Target, a YqzH-like protein from Halalkalibacter: MEQKFLQKQIRAVAKSYTEMEMGLPLSEQEEEHLLARIQKKLADGETGEVREIVHDVIYTFFTGQEED

Starting binder, a nanobody (VHH) of 122 residues: EVQLQASGGGFVQPGGSLRLSCAASGATSGTAASGWFRQAPGKEREFVSAIRSGVFERHYYADSVKGRFTISRDNSKNTVYLQMNSLRAEDTATYYCAWLVLSSPYSPYLYWGQGTQVTVSS

Predicted starting complex, target first:
Amino acid sequence: MEQKFLQKQIRAVAKSYTEMEMGLPLSEQEEEHLLARIQKKLADGETGEVREIVHDVIYTFFTGQEED
Amino acid sequence: EVQLQASGGGFVQPGGSLRLSCAASGATSGTAASGWFRQAPGKEREFVSAIRSGVFERHYYADSVKGRFTISRDNSKNTVYLQMNSLRAEDTATYYCAWLVLSSPYSPYLYWGQGTQVTVSS
């Protein structure tokens, strides 16, 4: 999966959470962290649409529910 | 359903300090961020400060309050605080706390507390 495409999906999904008026942008380090987690899930053969994988990774990130 | 109770407002002289508290109760599992907004008469509501959860907890401040206000959270009490130092007349506003709760990956909700008045005047 191309890195630019995943970065665009990460930003789009994170923005949808912040449209609730808080405006809390991700840092570059946070984007890199999220990208690495998504790429790992894809490499590990996780099934489903890419958008759903991105949503799940971002949800667990924001809620503090990440597992490695 | 989340209920928010904001407190700690009051009258203070310029240069003084106040600490606002916002206690949350109810279904707070999945809280992604908590913070403060303010609205002065005749002005639009503006962002003041927030704490966002994540692997890296992040603190955000509006440029107008950086270096003077400090946001903090006590997870054991489900409470977020705003320490306001070096207060100025332009900080006079009604302060509202807000909590962003993610009940699922697709269901974010932003809850608002009742306002607490901060008045900075000689």

The site combines helical target residues (Y17, Q29, E30, H33, E52, H55, D56, I58, Y59, F61, F62, T63) with loop residues (T18, M20, M22, L24 to S27). The binder starts with CDR2 near target E30 and F62, and CDR3 against target Y17, H55 and Y59. Numbering runs sequentially along each chain, without an antibody scheme.

Every structure and outcome here is computed, and no affinity has been measured. Each design makes substitutions in the reference, the best binder so far.

## Design 1: two CDR3 positions

Q: What do P108A and L110T do to the starting binder?

A: Predicted binding is stronger, and this becomes the reference. Binder P108 only grazes target M20, whereas alanine rests against target Y17. T110 gives up leucine's contacts with target M20 and M22, and framework R45 gains a salt bridge to target E21. Removing proline may let the loop settle differently, though either substitution could be responsible.

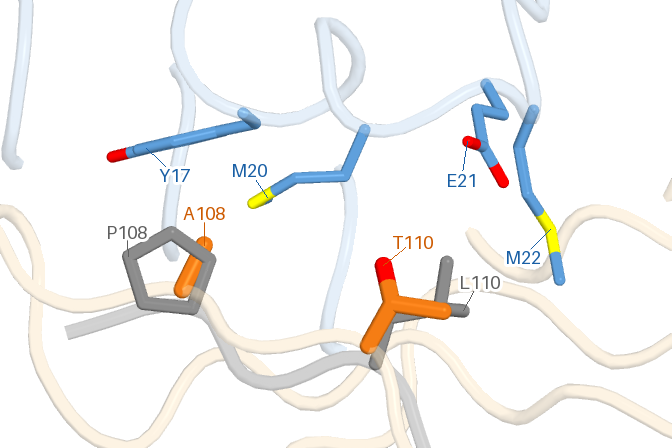
L110T and P108A near target Y17, M20 and M22, with old side chains gray, new ones orange and target residues blue. In every panel, a dashed line is a polar contact in that particular model; the text follows the consensus of the predictions, so the two can differ.

## Design 2: leucine and valine

Q: How do R58L and T110V fare?

A: They come out behind in the prediction. In CDR2, L58 touches target E30 but cannot form arginine's salt bridge. V110 restores contact with target M20, while binder V55 loses target F61 and E66. A hydrocarbon beside a carboxylate may be a poor trade, but the cause is not isolated.

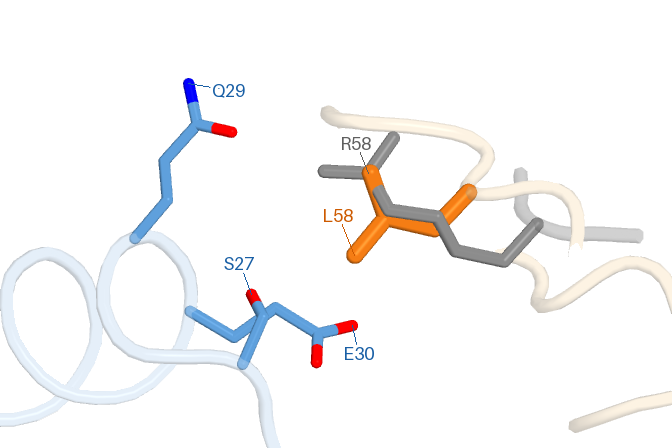
R58L beside target S27, Q29 and E30.

## Design 3: moving a proline

Q: What follows from L102P with P105R?

A: The predicted effect is negative. P102 keeps leucine's contacts with target Y17, Y59 and T63. R105 gains a salt bridge to target D56 but loses the backbone hydrogen bond to target Y17. Moving a proline changes where CDR3 can bend, which may cost more than the charge pair returns.

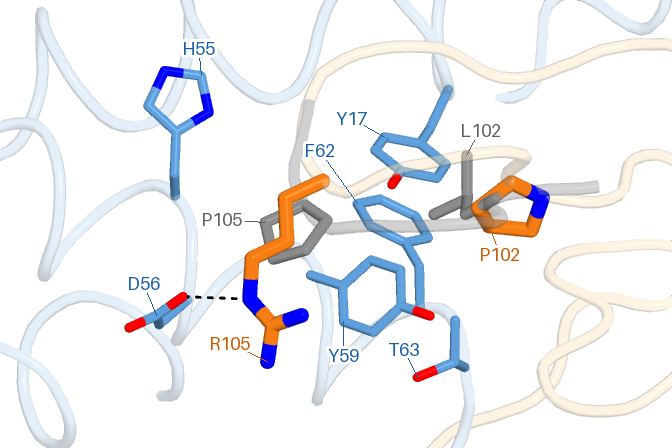
P105R and L102P among target Y17, H55, D56 and Y59.

## Design 4: within CDR2

Q: What happens with R52A and V55I?

A: The calculation disfavors the pair. Binder R52 lies against target L24 and F62, hydrogen-bonds to the P25 backbone and pairs with E30; alanine does none of this. I55 touches target H33, but loses valine's contacts with target F61 and E66, including a backbone hydrogen bond to F61. Either set of losses could matter.

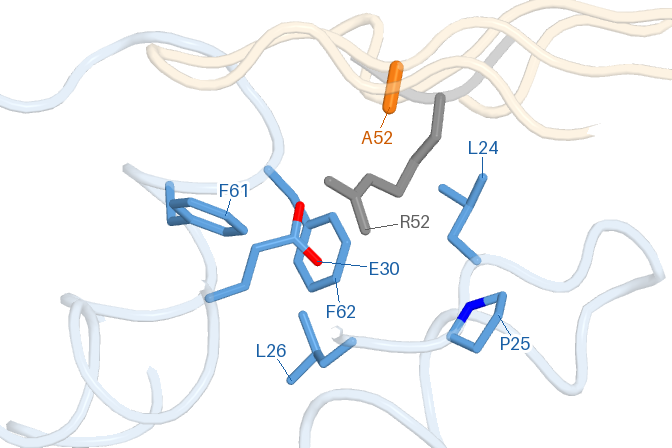
R52A near target L24, P25, E30 and F62.

## Design 5: the CDR2 arginines

Q: And R52G together with R58T?

A: Predicted binding is much stronger, giving a new reference. G52 has no lasting target contact, and T58 replaces the salt bridge to target E30 with a hydrogen bond. Framework F37 moves from target E21 and M22 to M20, R45 releases E21, and F47 meets M22. Binder F56 gains target Q29.

The arginine salt bridges are evidently dispensable in the model. Shedding bulk may let the surfaces fit better, but alanine at 52 comes out behind in Design 4, so glycine's flexibility or the accompanying substitutions may matter too.

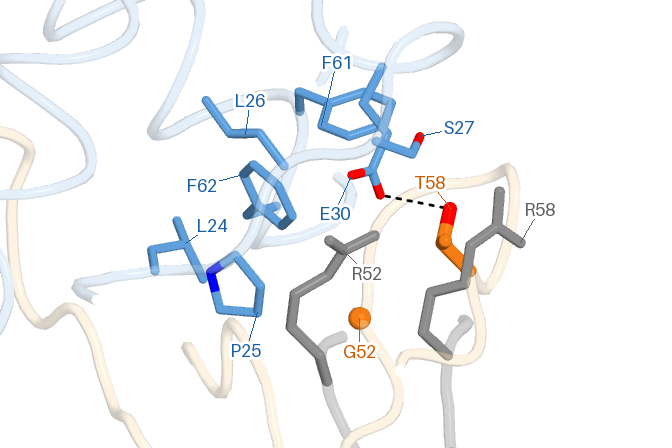
R52G and R58T near target L24, P25, E30 and F62.

## Design 6: the CDR2 turn

Q: Where do S53G and G54D leave the binder?

A: Behind the reference in the prediction. Both positions only brush target F62 before and after, so contacts explain little. Moving the glycine could alter the turn, and aspartate is an unpromising neighbor for an aromatic ring.

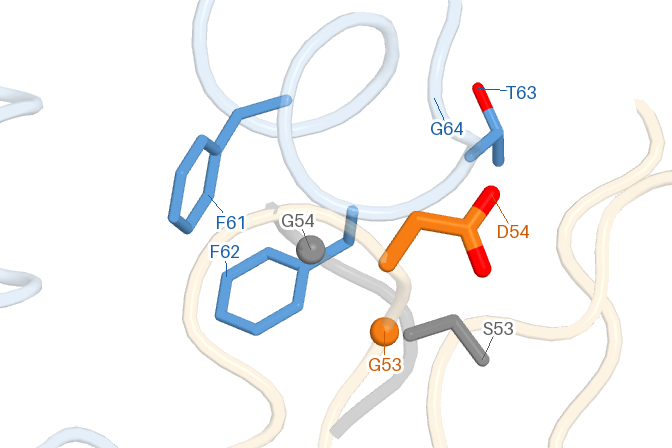
G54D and S53G beside target F61 and F62.

## Design 7: alanine and phenylalanine

Q: What is the effect of T58A and L102F?

A: The predicted effect is positive, and both are carried forward. A58 loses the hydrogen bond to target E30 but stays against it, and framework Y60 gains target S27. F102 keeps target Y17 and Y59 and also reaches T63. A broad ring plausibly suits this tyrosine-lined patch, although the credit cannot be divided.

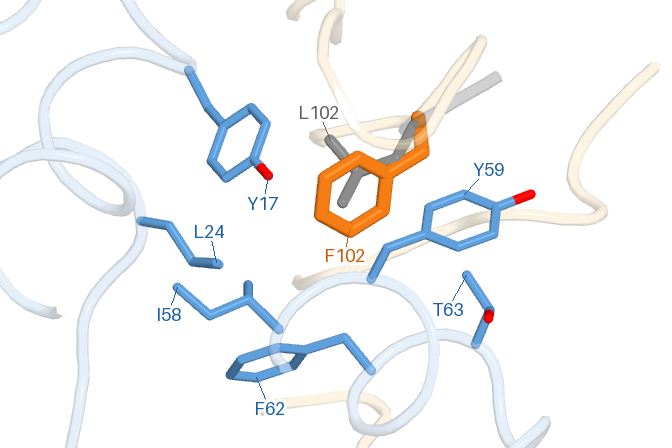
L102F among target Y17, Y59 and T63.

## Design 8: enlarging two alanines

Q: How does the calculation treat A58H and A108M?

A: Predicted binding is essentially unchanged, so the reference stays. H58 touches target S27 instead of E30, while binder Y60 loses S27. M108 keeps target Y17 and extends to L24. The extra bulk seems tolerated, unless a gain and a loss are cancelling.

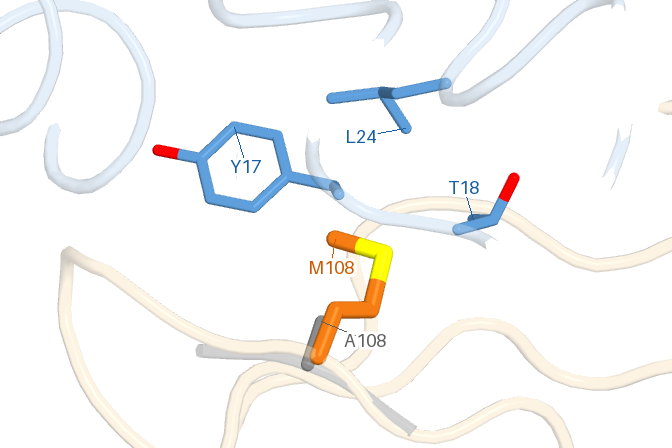
A108M near target Y17, T18 and L24.

## Design 9: along CDR3

Q: What comes of S107V and T110Y?

A: Predicted binding is weaker. Position 107 stays at the fringe of target Y17. Y110 turns glancing contacts with target T18 and M20 into firmer ones and hydrogen-bonds to the target G23 backbone. These gains do not explain the result; a β-branched valine might strain the loop.

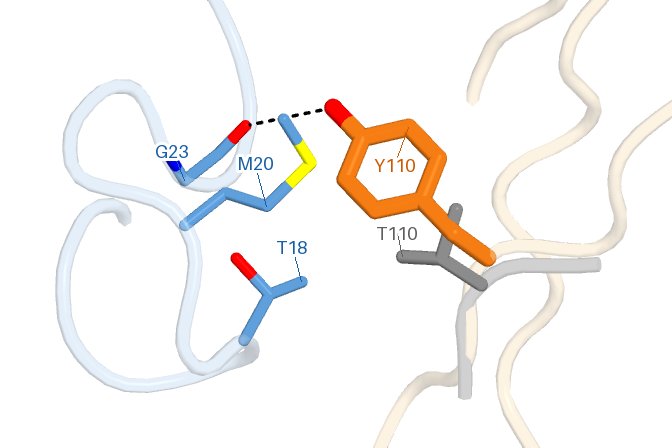
T110Y beside target T18, M20 and G23.

## Design 10: two hydroxyls

Q: What if S104A and Y106F each remove a hydroxyl?

A: The design comes out behind in the prediction. A104 skims target Y59 as serine does, and F106 keeps tyrosine's contacts with target E52 and H55. The contacts offer no explanation, though a hydroxyl could help shape the loop or suit these polar surroundings.

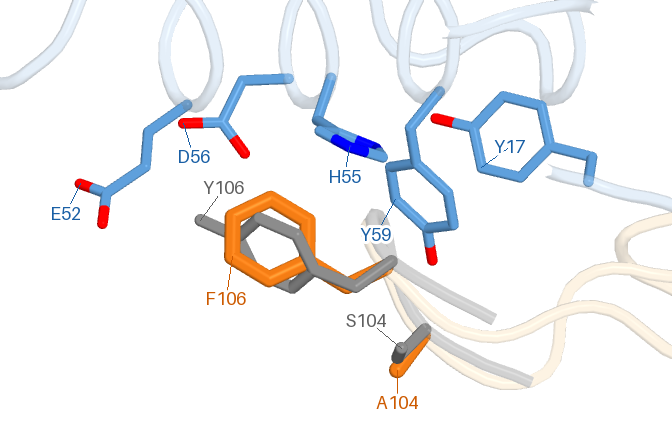
Y106F and S104A near target E52, H55 and Y59.

## Design 11: positions 105 and 110

Q: How do P105A and T110N compare with the reference?

A: Predicted binding is much weaker. A105 retains the backbone hydrogen bonds to target Y17 and H55 and the contact with Y59. N110 drifts clear of the target. Farther away, binder A32 loses target F62, and binder F56 loses target H33 and F61. Proline's stiffness may help seat the whole binder.

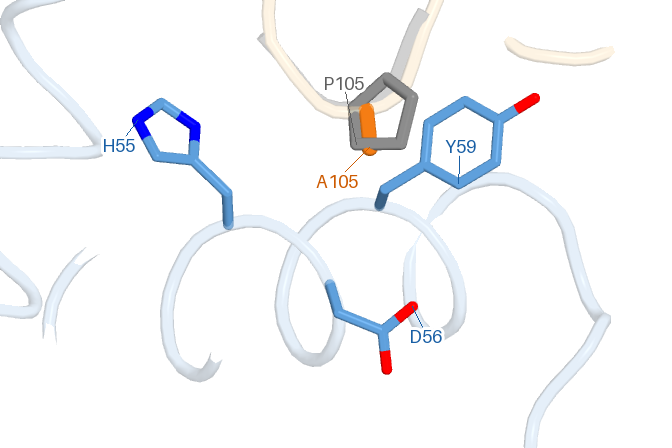
P105A beside target H55, D56 and Y59.

## Design 12: β-branched side chains

Q: What about S53T with P105I?

A: The pair is disfavored by the calculation. T53 adds a hydrogen bond to the target F62 backbone, and I105 preserves proline's contacts with target Y17, H55 and Y59. No lost contact accounts for this. Arginine, alanine and isoleucine at 105 all appear in designs that fall behind, suggesting that the proline ring itself matters.

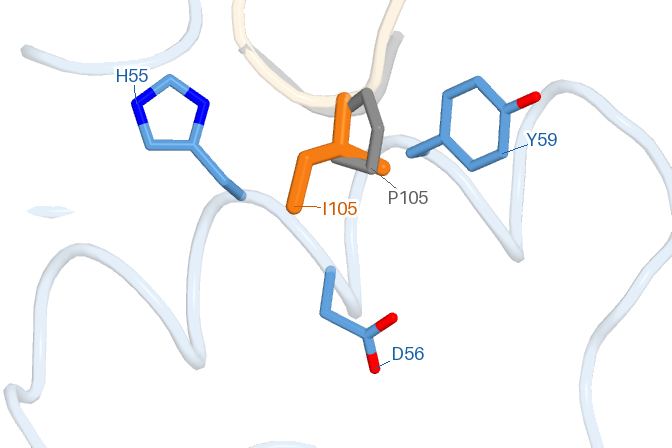
P105I beside target H55, D56 and Y59.

## Design 13: earlier residues revisited

Q: What happens when A58R and F102L restore two starting residues?

A: The predicted effect is strongly negative, and the binder shifts on the target. R58 regains its salt bridge to target E30 and hydrogen-bonds to the P25 backbone. L102 still touches target Y17, Y59 and T63, adding a backbone hydrogen bond to Y59. However, binder Y60 loses target L26, S27 and its hydrogen bond to E30. The long arginine may displace Y60 from a more useful position.

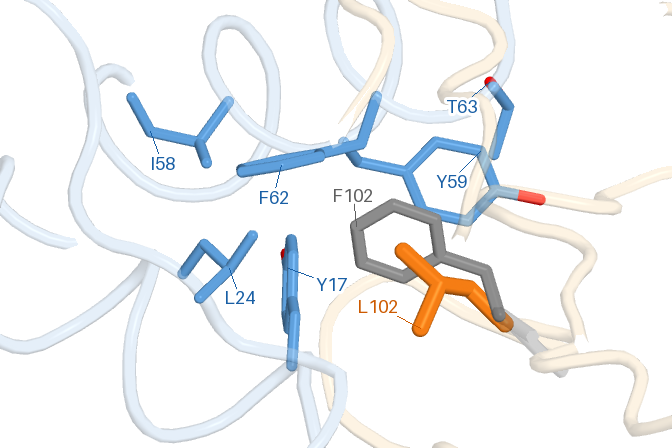
F102L among target Y17, Y59 and T63.

## Design 14: adding and removing a ring

Q: How do G30F in CDR1 and F56V in CDR2 fare?

A: They come out far behind in the prediction. F30 makes fuller contact with target T63 than glycine does. Binder F56 spans target Q29, E30, H33 and F61, but valine reaches only E30. Binder A32 also loses target F62, and Y60 loosens from the target loop. Valine is probably too short to bridge this surface.

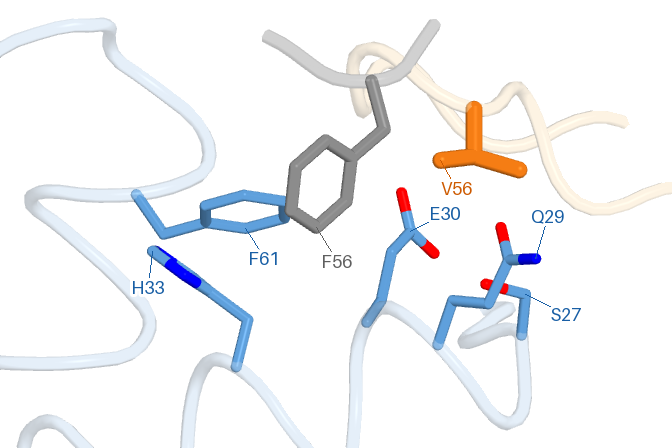
F56V near target Q29, E30, H33 and F61.

## Design 15: positions 100 and 106

Q: What do L100F and Y106M bring?

A: Much weaker predicted binding. F100 keeps target T18 but trades L24 for M20. M106 holds target H55 and loses E52, while binder F102 slips off target T63. A poorer fit at either position could be unsettling CDR3.

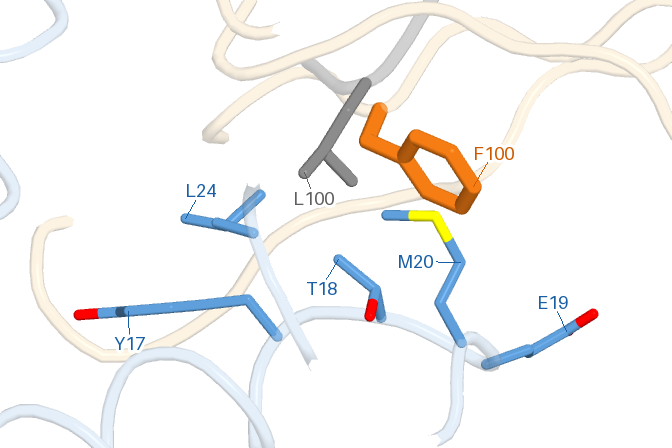
L100F near target T18, M20 and L24.

## Design 16: isoleucine and arginine

Q: How does S53I with Y106R turn out?

A: The calculation strongly disfavors it. I53 remains marginal to target F62. R106 keeps target E52 and H55 and adds a salt bridge to E52, but binder L100 loses target T18. An exposed charge pair may be worth little here, and tyrosine may offer a combination of ring and hydroxyl that phenylalanine, methionine and arginine lack.

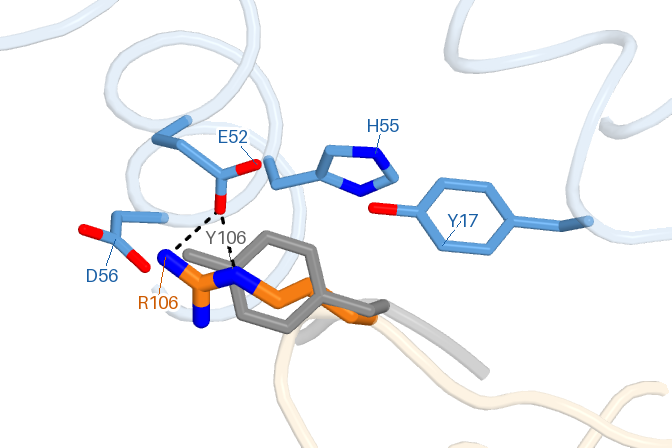
Y106R beside target E52, H55 and D56.

## Design 17: positions 100 and 104

Q: What if L100F is paired with S104P?

A: This design falls far behind in the prediction. F100 keeps target T18 and again loses L24. P104 leaves target Y59, and neighboring binder P105 loses both Y59 and its hydrogen bond to target Y17. Consecutive prolines may distort the loop, and the repeated loss of L24 suggests leucine fits better at 100.

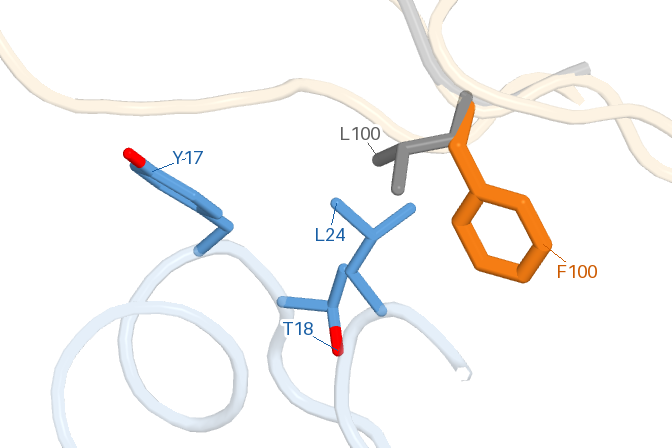
L100F near target Y17, T18 and L24.

## Design 18: polar residues in CDR2

Q: What results from G54D and F56Q?

A: A large negative effect on predicted binding. D54 presses against target F61 and F62 and brings its charge close to target E30. Q56 keeps target Q29, E30 and F61 but loses H33. Charge repulsion and the missing aromatic face are both plausible costs.

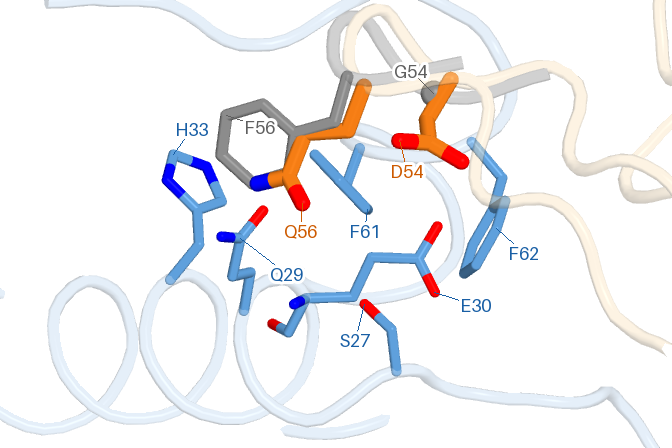
F56Q and G54D near target E30, H33, F61 and F62.

## Design 19: two serines

Q: How do A32S and A108S compare?

A: Predicted binding is far weaker. S32 still touches target F62, and S108 stays against target Y17 while adding a hydrogen bond to its backbone. The contacts alone do not explain the drop. Hydroxyls pressed against aromatic rings may lose more by shedding water than they regain.

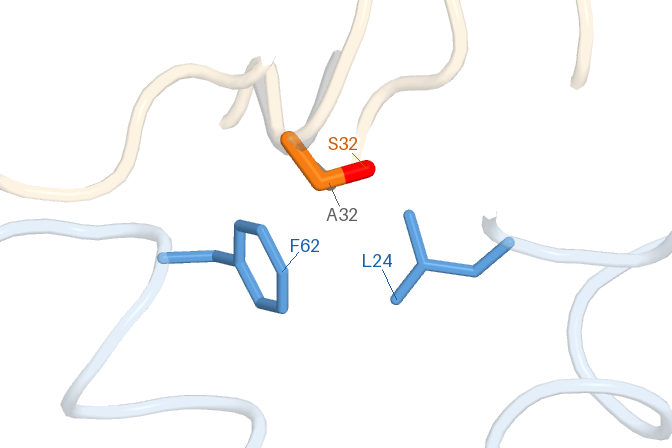
A32S near target L24 and F62.

## What the target wants

Design 7 is the best overall, with R52G, R58A, L102F, P108A and L110T relative to the start. Its predicted binding is much stronger, and its interface is modelled with confidence.

Final sequence: EVQLQASGGGFVQPGGSLRLSCAASGATSGTAASGWFRQAPGKEREFVSAIGSGVFEAHYYADSVKGRFTISRDNSKNTVYLQMNSLRAEDTATYYCAWLVFSSPYSAYTYWGQGTQVTVSS

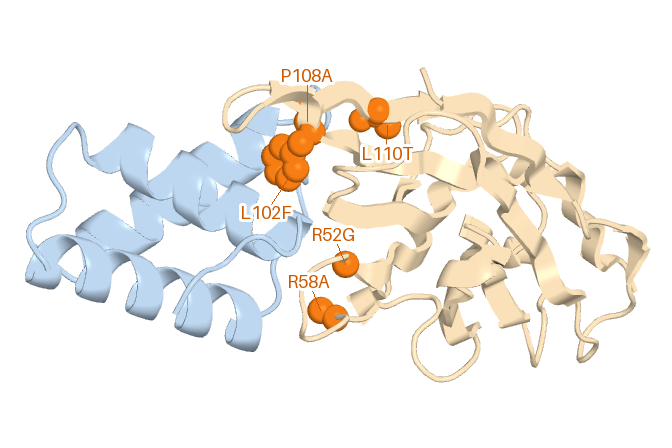
The whole final complex, with the target pale blue, the binder pale orange and side chains that differ from the start as orange spheres.

Because substitutions come in pairs, preferences at single positions remain inferences. The predictions favor aromatic coverage: binder F56 across target Q29, E30, H33 and F61; F102 on target Y17, Y59 and T63; and Y106 against target E52 and H55. They also favor proline at 105, whose backbone bonds to target Y17 and H55, leucine at 100 against target T18 and L24, and threonine at 110.

The framework shares the load. Binder Y60 lies along target P25 to S27 and hydrogen-bonds to E30, F37 and W112 meet target M20, and F47 meets target M22. In nearby CDR2, the predictions favor glycine at 52 and 54 and a compact residue at 58. Nonpolar side chains suit binder 32 and 108, which face target F62 and Y17.

The calculation argues against a negative charge at 54, replacing F56 or P105, a ring at 100, and serines at 32 and 108 together. Designs that add arginine opposite target E30, E52 or D56 gain a salt bridge yet fall behind, so the predictions favor close fit over extra charge pairs.